A tryptophan in a loop was the most distinctive residue of this site on an SH3b domain-containing protein from Streptomyces termitum. The binder was a nanobody, numbered sequentially along its chain. Every binding judgment below rested on predicted structures, so both contacts and outcomes were computed rather than measured.

Target: MAVKYYPVAPGYRLNVRSGPGTHYPVVRVLAEGATVPVHCQKPGEWVTGPYGTSCVWDSIGAGQYVSDSYVRTGSDGYVAPRCA

Starting nanobody: DVQLVESGGGLVQAGGSLRLSCAASGFTVSDYIMYWGRQAPGKGREWVSGISAGEDPTAYASSVKGRFTISRDNAKNTLYLQMNNLKPEDTALYYCVKNGNPYGTRIRSLYGNDYWGQGTQVTVSS

At the start, binder I33, A59 and I107 lay against that tryptophan, target W46, while binder R106 and R108 formed salt bridges with target D68 and D76. Each mutant was made from, and compared with, the best design so far, called the baseline.

## Mutant 1

With I to G at position 33 and R to D at position 108, the nanobody was predicted to be a poorer binder than the baseline. No reliable complex emerged. Glycine removed the CDR1 side chain touching target W46, and aspartate put a negative charge where arginine had paired with target D76. Either could have been responsible.

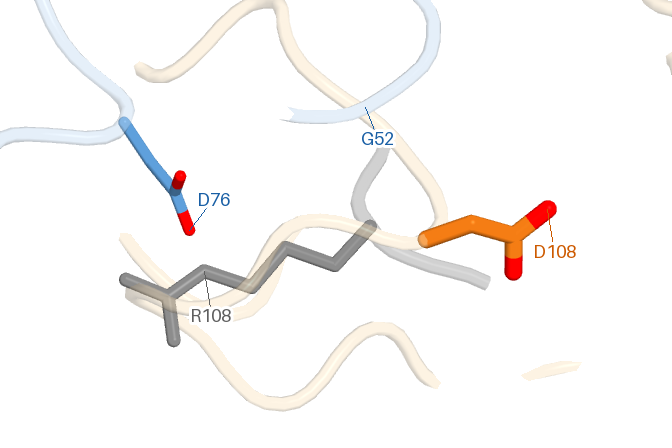
R to D at position 108 near target G52 and D76, with the old side chain gray, the new one orange and target residues blue. Each close-up shows one of several predicted models, with close polar atoms joined by dashes; only those that persist from model to model count as bonds in the text.

## Mutant 2

Swapping Y to P at position 103 and R to K at position 106 weakened predicted binding. The placement became uncertain. In CDR3, Y103 had rested on target Y78, and R106 had hydrogen-bonded to target T73 and the backbone of D68 and V71. Proline lacked the aromatic ring, while lysine kept the charge but offered less scope for hydrogen bonding.

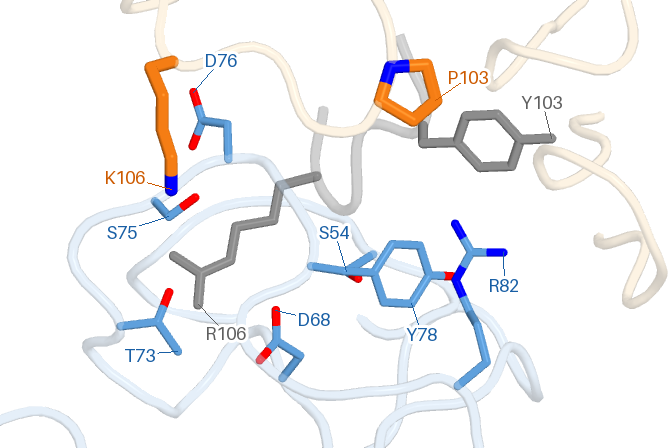
Y to P at position 103 and R to K at position 106, overlaid on the earlier pose near target D68, T73 and Y78.

## Mutant 3

G to P at position 50 with T to H at position 58 gave a predicted gain. In CDR2, glycine had only grazed target W46, whereas proline packed against it, a pairing that suits an aromatic ring. Position 58 stayed marginal, and binder T105 gained a hydrogen bond to the backbone of target G77. The packing was a plausible cause, though not isolated. Both swaps entered the baseline.

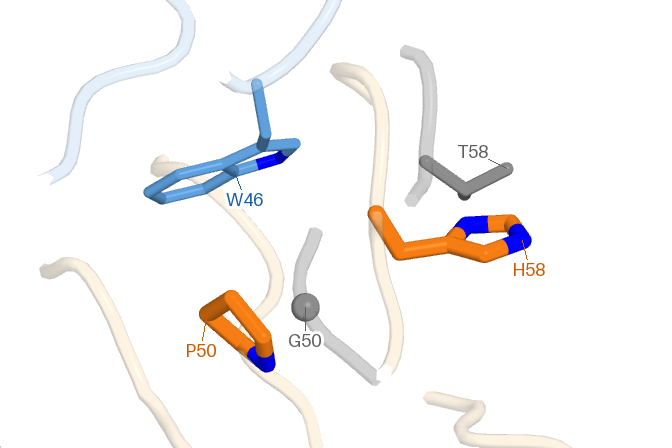
G to P at position 50 and T to H at position 58 beside target W46.

## Mutant 4

The mutant with N to K at position 101 and R to H at position 108 was modelled as a severely compromised binder. It found no dependable pose. N101 had only brushed target D76, but R108 had formed a salt bridge with it, which the shorter, mostly neutral histidine probably could not replace.

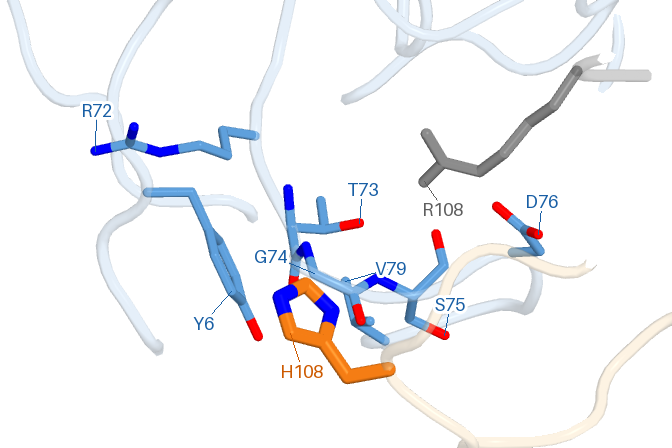
R to H at position 108, overlaid on the earlier pose near target S75 and D76.

## Mutant 5

I to Y at position 51 and R to L at position 106 signalled a large loss in predicted affinity. The complex was left unresolved. Binder I51 had scarcely met target W46, whereas leucine at 106 could supply neither the salt bridge to target D68 nor arginine's side-chain hydrogen bonds.

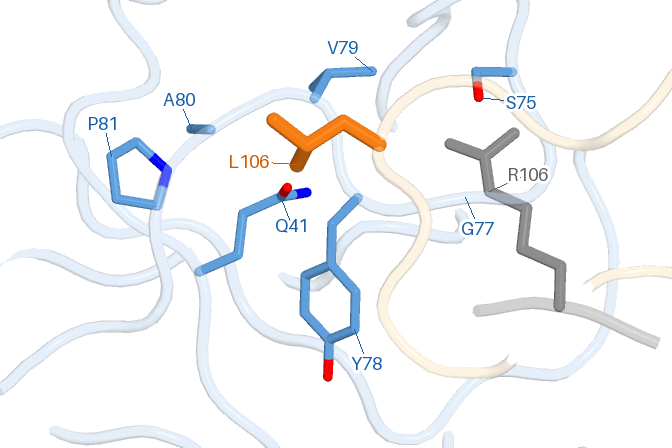
R to L at position 106, overlaid on the earlier pose near target G77, Y78 and V79.

## Mutant 6

With I to F at position 107 and R to I at position 108, the nanobody was expected to bind much less tightly. No convincing fit was found. I107 had packed on target W46 and bonded backbone to backbone with target T53. Phenylalanine may have crowded this arrangement, while the other swap removed the charge facing target D76.

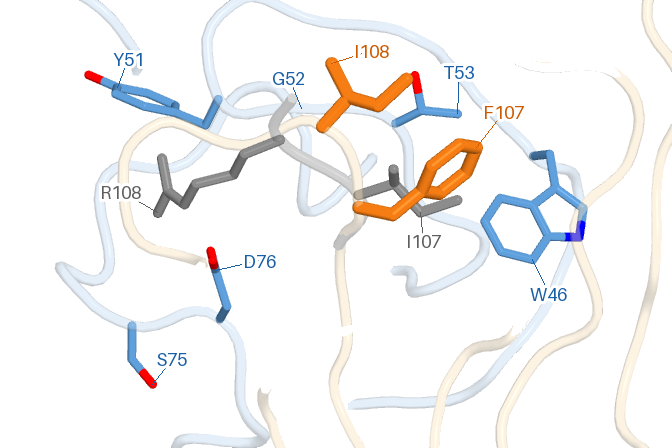
I to F at position 107 and R to I at position 108 near target W46, T53 and D76.

## Mutant 7

D to E at position 56 with T to D at position 105 was predicted to make a far poorer binder. Its pose was uncertain. Binder D56 had touched target P43, and T105 had nestled against target V56, G77 and Y78. An aspartate there, close to target D76, may have been repelled.

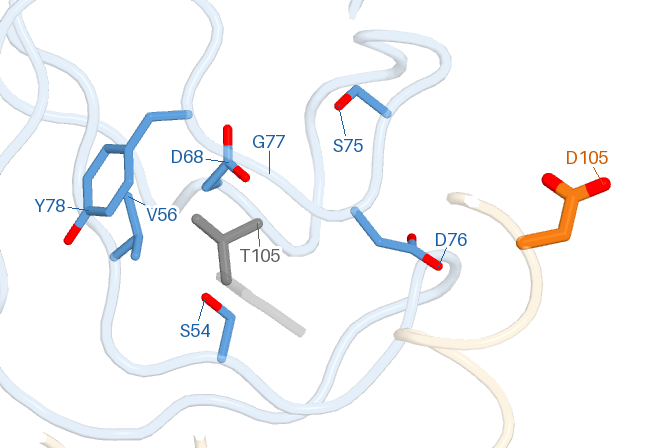
T to D at position 105, overlaid on the earlier pose near target V56, D76 and Y78.

## Mutant 8

Swapping P to G at position 50 and I to F at position 107 sharply weakened predicted binding. Both original residues had contacted target W46, and the mutant had no reliable placement. Since the starting design had tolerated G50, suspicion fell mainly on phenylalanine.

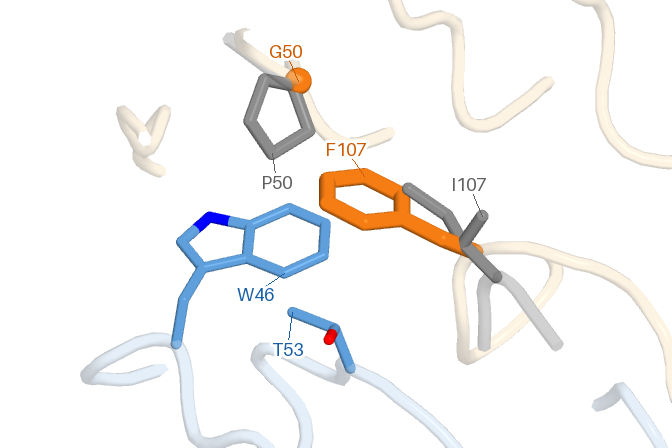
P to G at position 50 and I to F at position 107 near target W46 and T53.

## Mutant 9

R to E at both positions 106 and 108 gave a large predicted loss. No credible complex formed. The salt-bridge partners of target D68 and D76 had become acids themselves, probably turning attraction into repulsion.

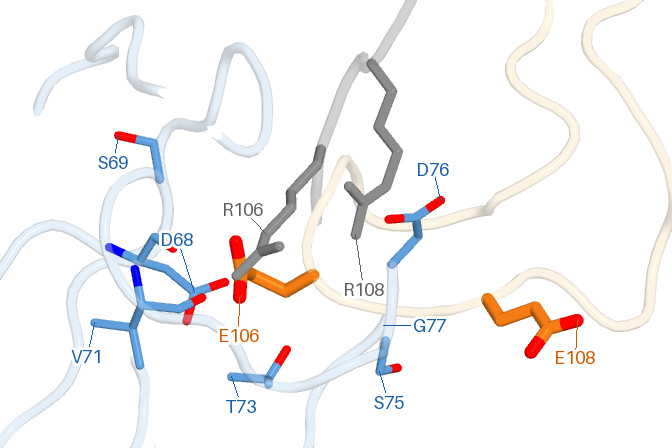
R to E at positions 106 and 108, overlaid on the earlier pose near target D68 and D76.

## Mutant 10

The mutant with P to S at position 57 and T to L at position 105 was modelled as a badly impaired binder. It lacked a settled pose. Serine gave up the proline ring that had met target P43 and G44. Leucine may have been too bulky where threonine had bonded to the backbone of target D76 and G77.

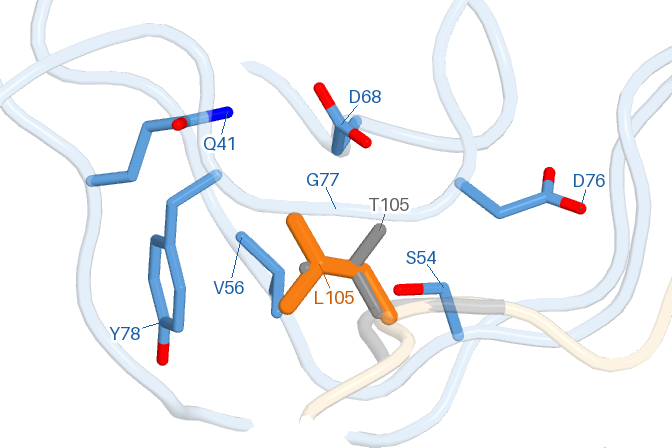
T to L at position 105 near target V56, D76, G77 and Y78.

## Mutant 11

R to E at position 106 and I to S at position 107 pointed to a steep fall in predicted affinity. The interface could not be placed reliably. Glutamate reversed the charge facing target D68, and serine offered little hydrophobic surface to target W46.

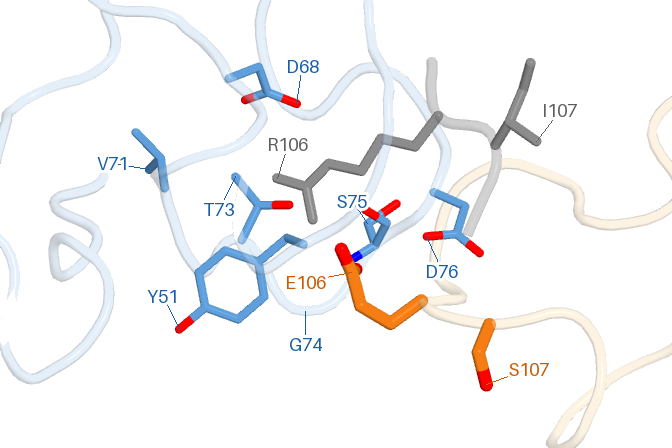
R to E at position 106 and I to S at position 107, overlaid on the earlier pose near target Y51, D68 and D76.

## Mutant 12

With P to W at position 50 and T to V at position 105, binding was expected to be far weaker. No firm pose emerged. Tryptophan may have overfilled proline's space beside target W46. Valine kept threonine's shape but lacked its hydroxyl for bonding to the target backbone.

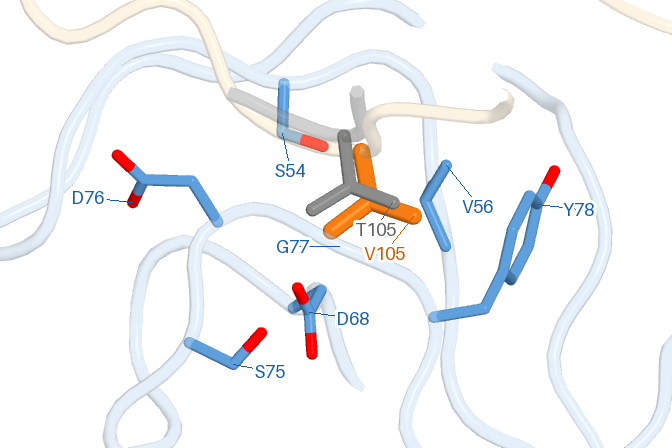
T to V at position 105 near target S54, D76 and G77.

## Mutant 13

T to V at position 105 with I to Y at position 107 was predicted to yield a much poorer binder. The placement was again doubtful. Valine put a methyl group beside polar target backbone, and tyrosine, like phenylalanine, may have been too large for isoleucine's place against target W46.

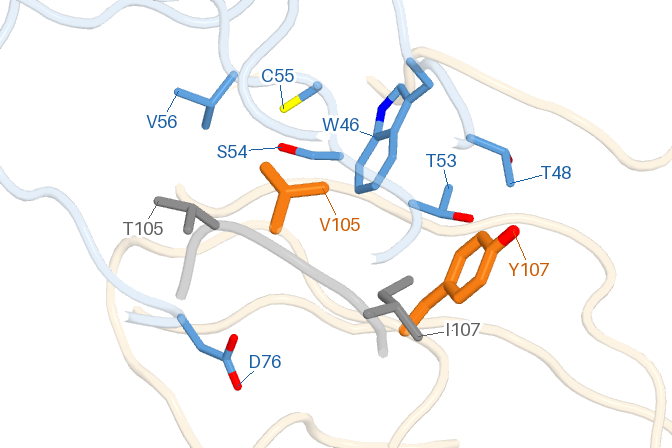
T to V at position 105 and I to Y at position 107, overlaid on the earlier pose near target W46, T53 and D76.

## Mutant 14

Swapping P to V at position 50 and A to T at position 59 left predicted binding about unchanged. Both new residues still packed on target W46, although binder I107 lost that contact. Compact side chains seemed acceptable here, but the baseline was retained.

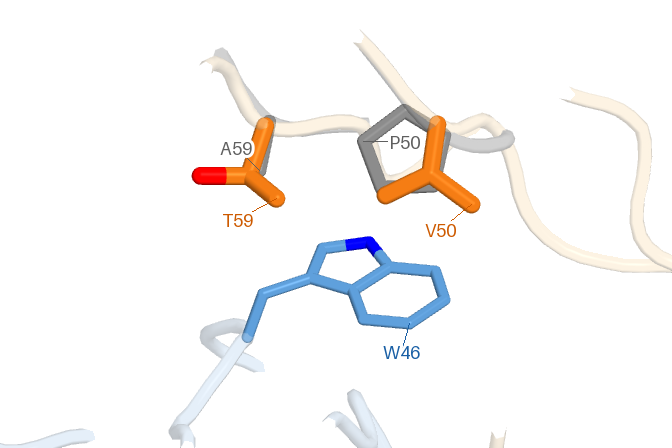
P to V at position 50 and A to T at position 59 beside target W46.

## Mutant 15

P to N at position 57 with P to Y at position 102 gave a predicted gain. Asparagine kept the backbone hydrogen bond to target W46 and traded packing on target P43 and G44 for a hydrogen bond to the G44 backbone and contact with target C55. Its amide plausibly suited this loop. Position 102 made no lasting contact either way, though it might have altered CDR3's shape. Both swaps were carried forward.

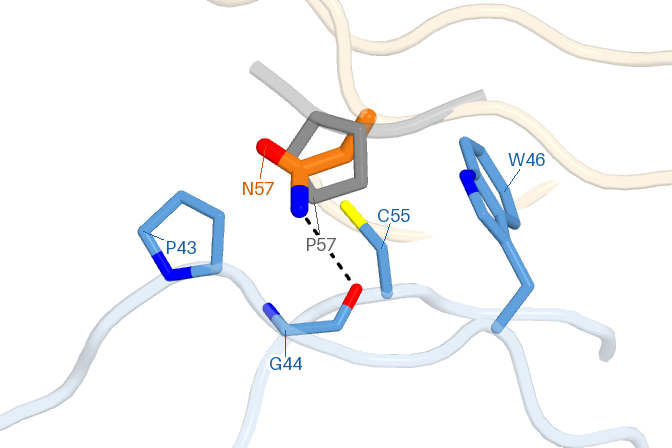
P to N at position 57 near target P43, G44, W46 and C55.

## Mutant 16

The mutant with S to Y at position 52 and G to N at position 104 was modelled as a greatly compromised binder. It had no trustworthy pose. Binder S52 had skimmed target W46 and C55, and G104 had skimmed target D76. Larger residues may not have fitted.

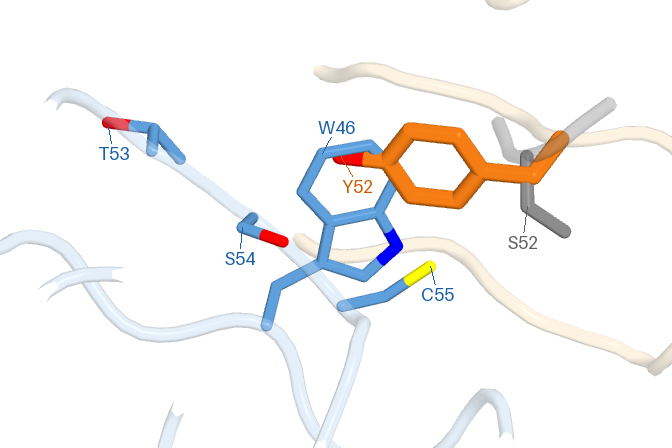
S to Y at position 52, overlaid on the earlier pose near target W46 and C55.

## Mutant 17

N to D at position 57 and R to N at position 106 signalled a large drop in predicted affinity. The complex was poorly defined. Aspartate could not donate a side-chain hydrogen bond to the backbone of target G44, and asparagine lacked arginine's reach and charge toward target D68.

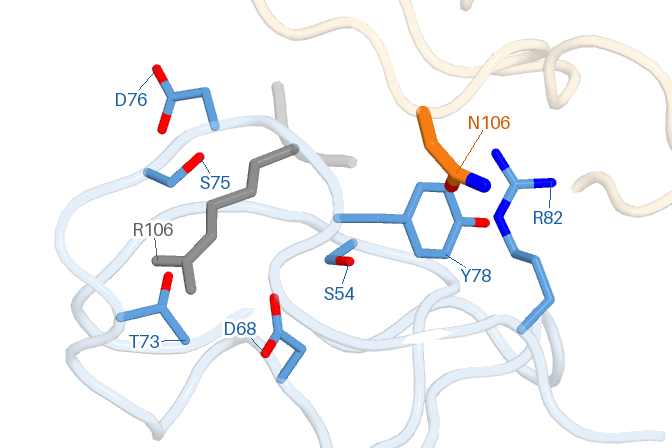
R to N at position 106, overlaid on the earlier pose near target D68, T73 and D76.

## Mutant 18

With G to P at position 100 and T to G at position 105, the nanobody was expected to bind more tightly. G105 kept only the backbone hydrogen bond to target S54, and position 100 made no persistent contact before or after. Binder I33 and S52 now packed on target C55, while N57 left C55 and exchanged its hydrogen bond to target G44 for packing. The contacts did not readily explain the gain; CDR3 may have settled differently. Both swaps joined the baseline.

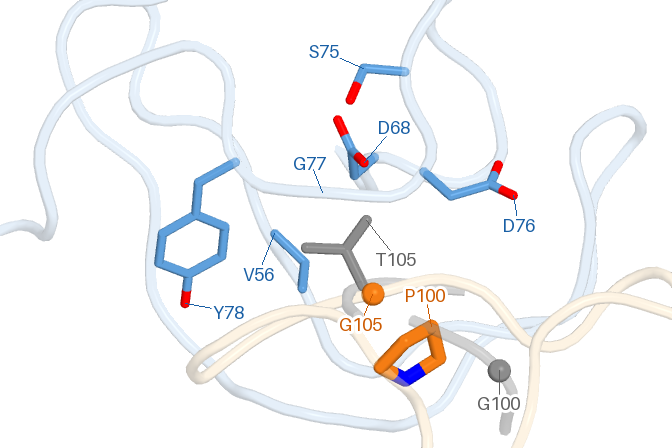
G to P at position 100 and T to G at position 105, with target V56, D76, G77 and Y78.

## Mutant 19

S to M at position 52 with Y to R at position 111 was predicted to make a far poorer binder. Methionine touched target P43 as well as C55, and binder N57 returned from packing on target G44 to hydrogen bonding with it. However, binder I33 lost target C55 and binder Y103 lost target Y78. Position 111 had no stable contact in either form. The longer methionine may have displaced its neighbors.

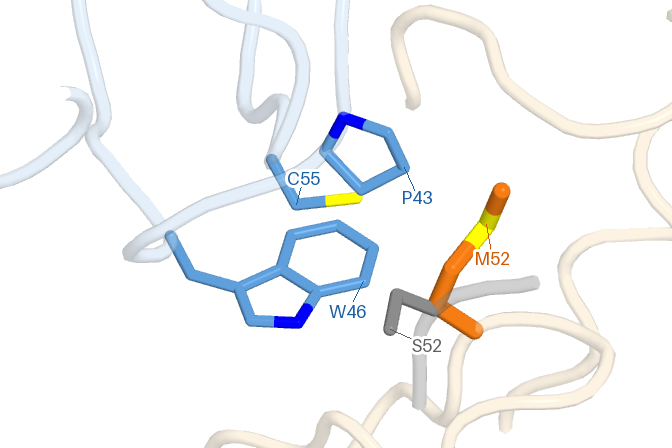
S to M at position 52 near target P43, W46 and C55.

## The resulting design

Mutant 18 was the best overall, with a confidently modelled interface and far better predicted binding than the start. It carried P50, N57, H58, P100, Y102 and G105.

Final nanobody: DVQLVESGGGLVQAGGSLRLSCAASGFTVSDYIMYWGRQAPGKGREWVSPISAGEDNHAYASSVKGRFTISRDNAKNTLYLQMNNLKPEDTALYYCVKNPNYYGGRIRSLYGNDYWGQGTQVTVSS

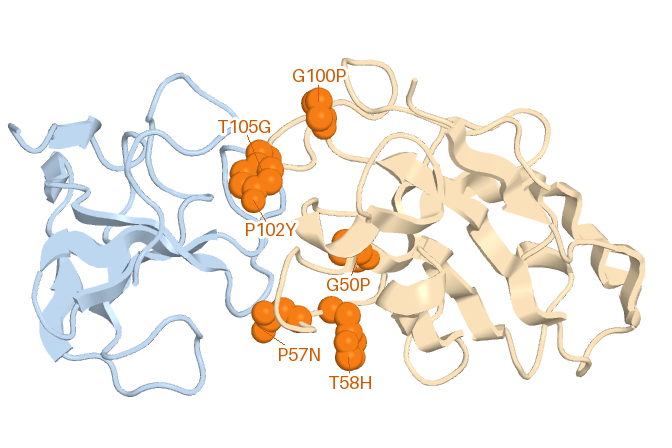
The final complex, with the target pale blue, the binder pale orange and side chains differing from the start as orange spheres.

## What the predictions favored

Because swaps came in pairs, single-position preferences remained inferences. The predictions favored arginine at binder positions 106 and 108, facing target D68 and D76, with R106 also bonding to the surrounding backbone. Every mutant replacing either fared worse.

Around target W46, they favored compact, nonpolar side chains: I33, P50 or V50, A59 and I107. Binder N57 suited the loop at target G44, and Y103 met target P43, Y78 and R82. Position 105 accepted threonine or glycine, both retaining the backbone bond to target S54.

The predictions argued against acids facing the target's aspartates, aromatic residues at binder positions 50 and 107, large residues at 52, and aspartate, leucine or valine at 105.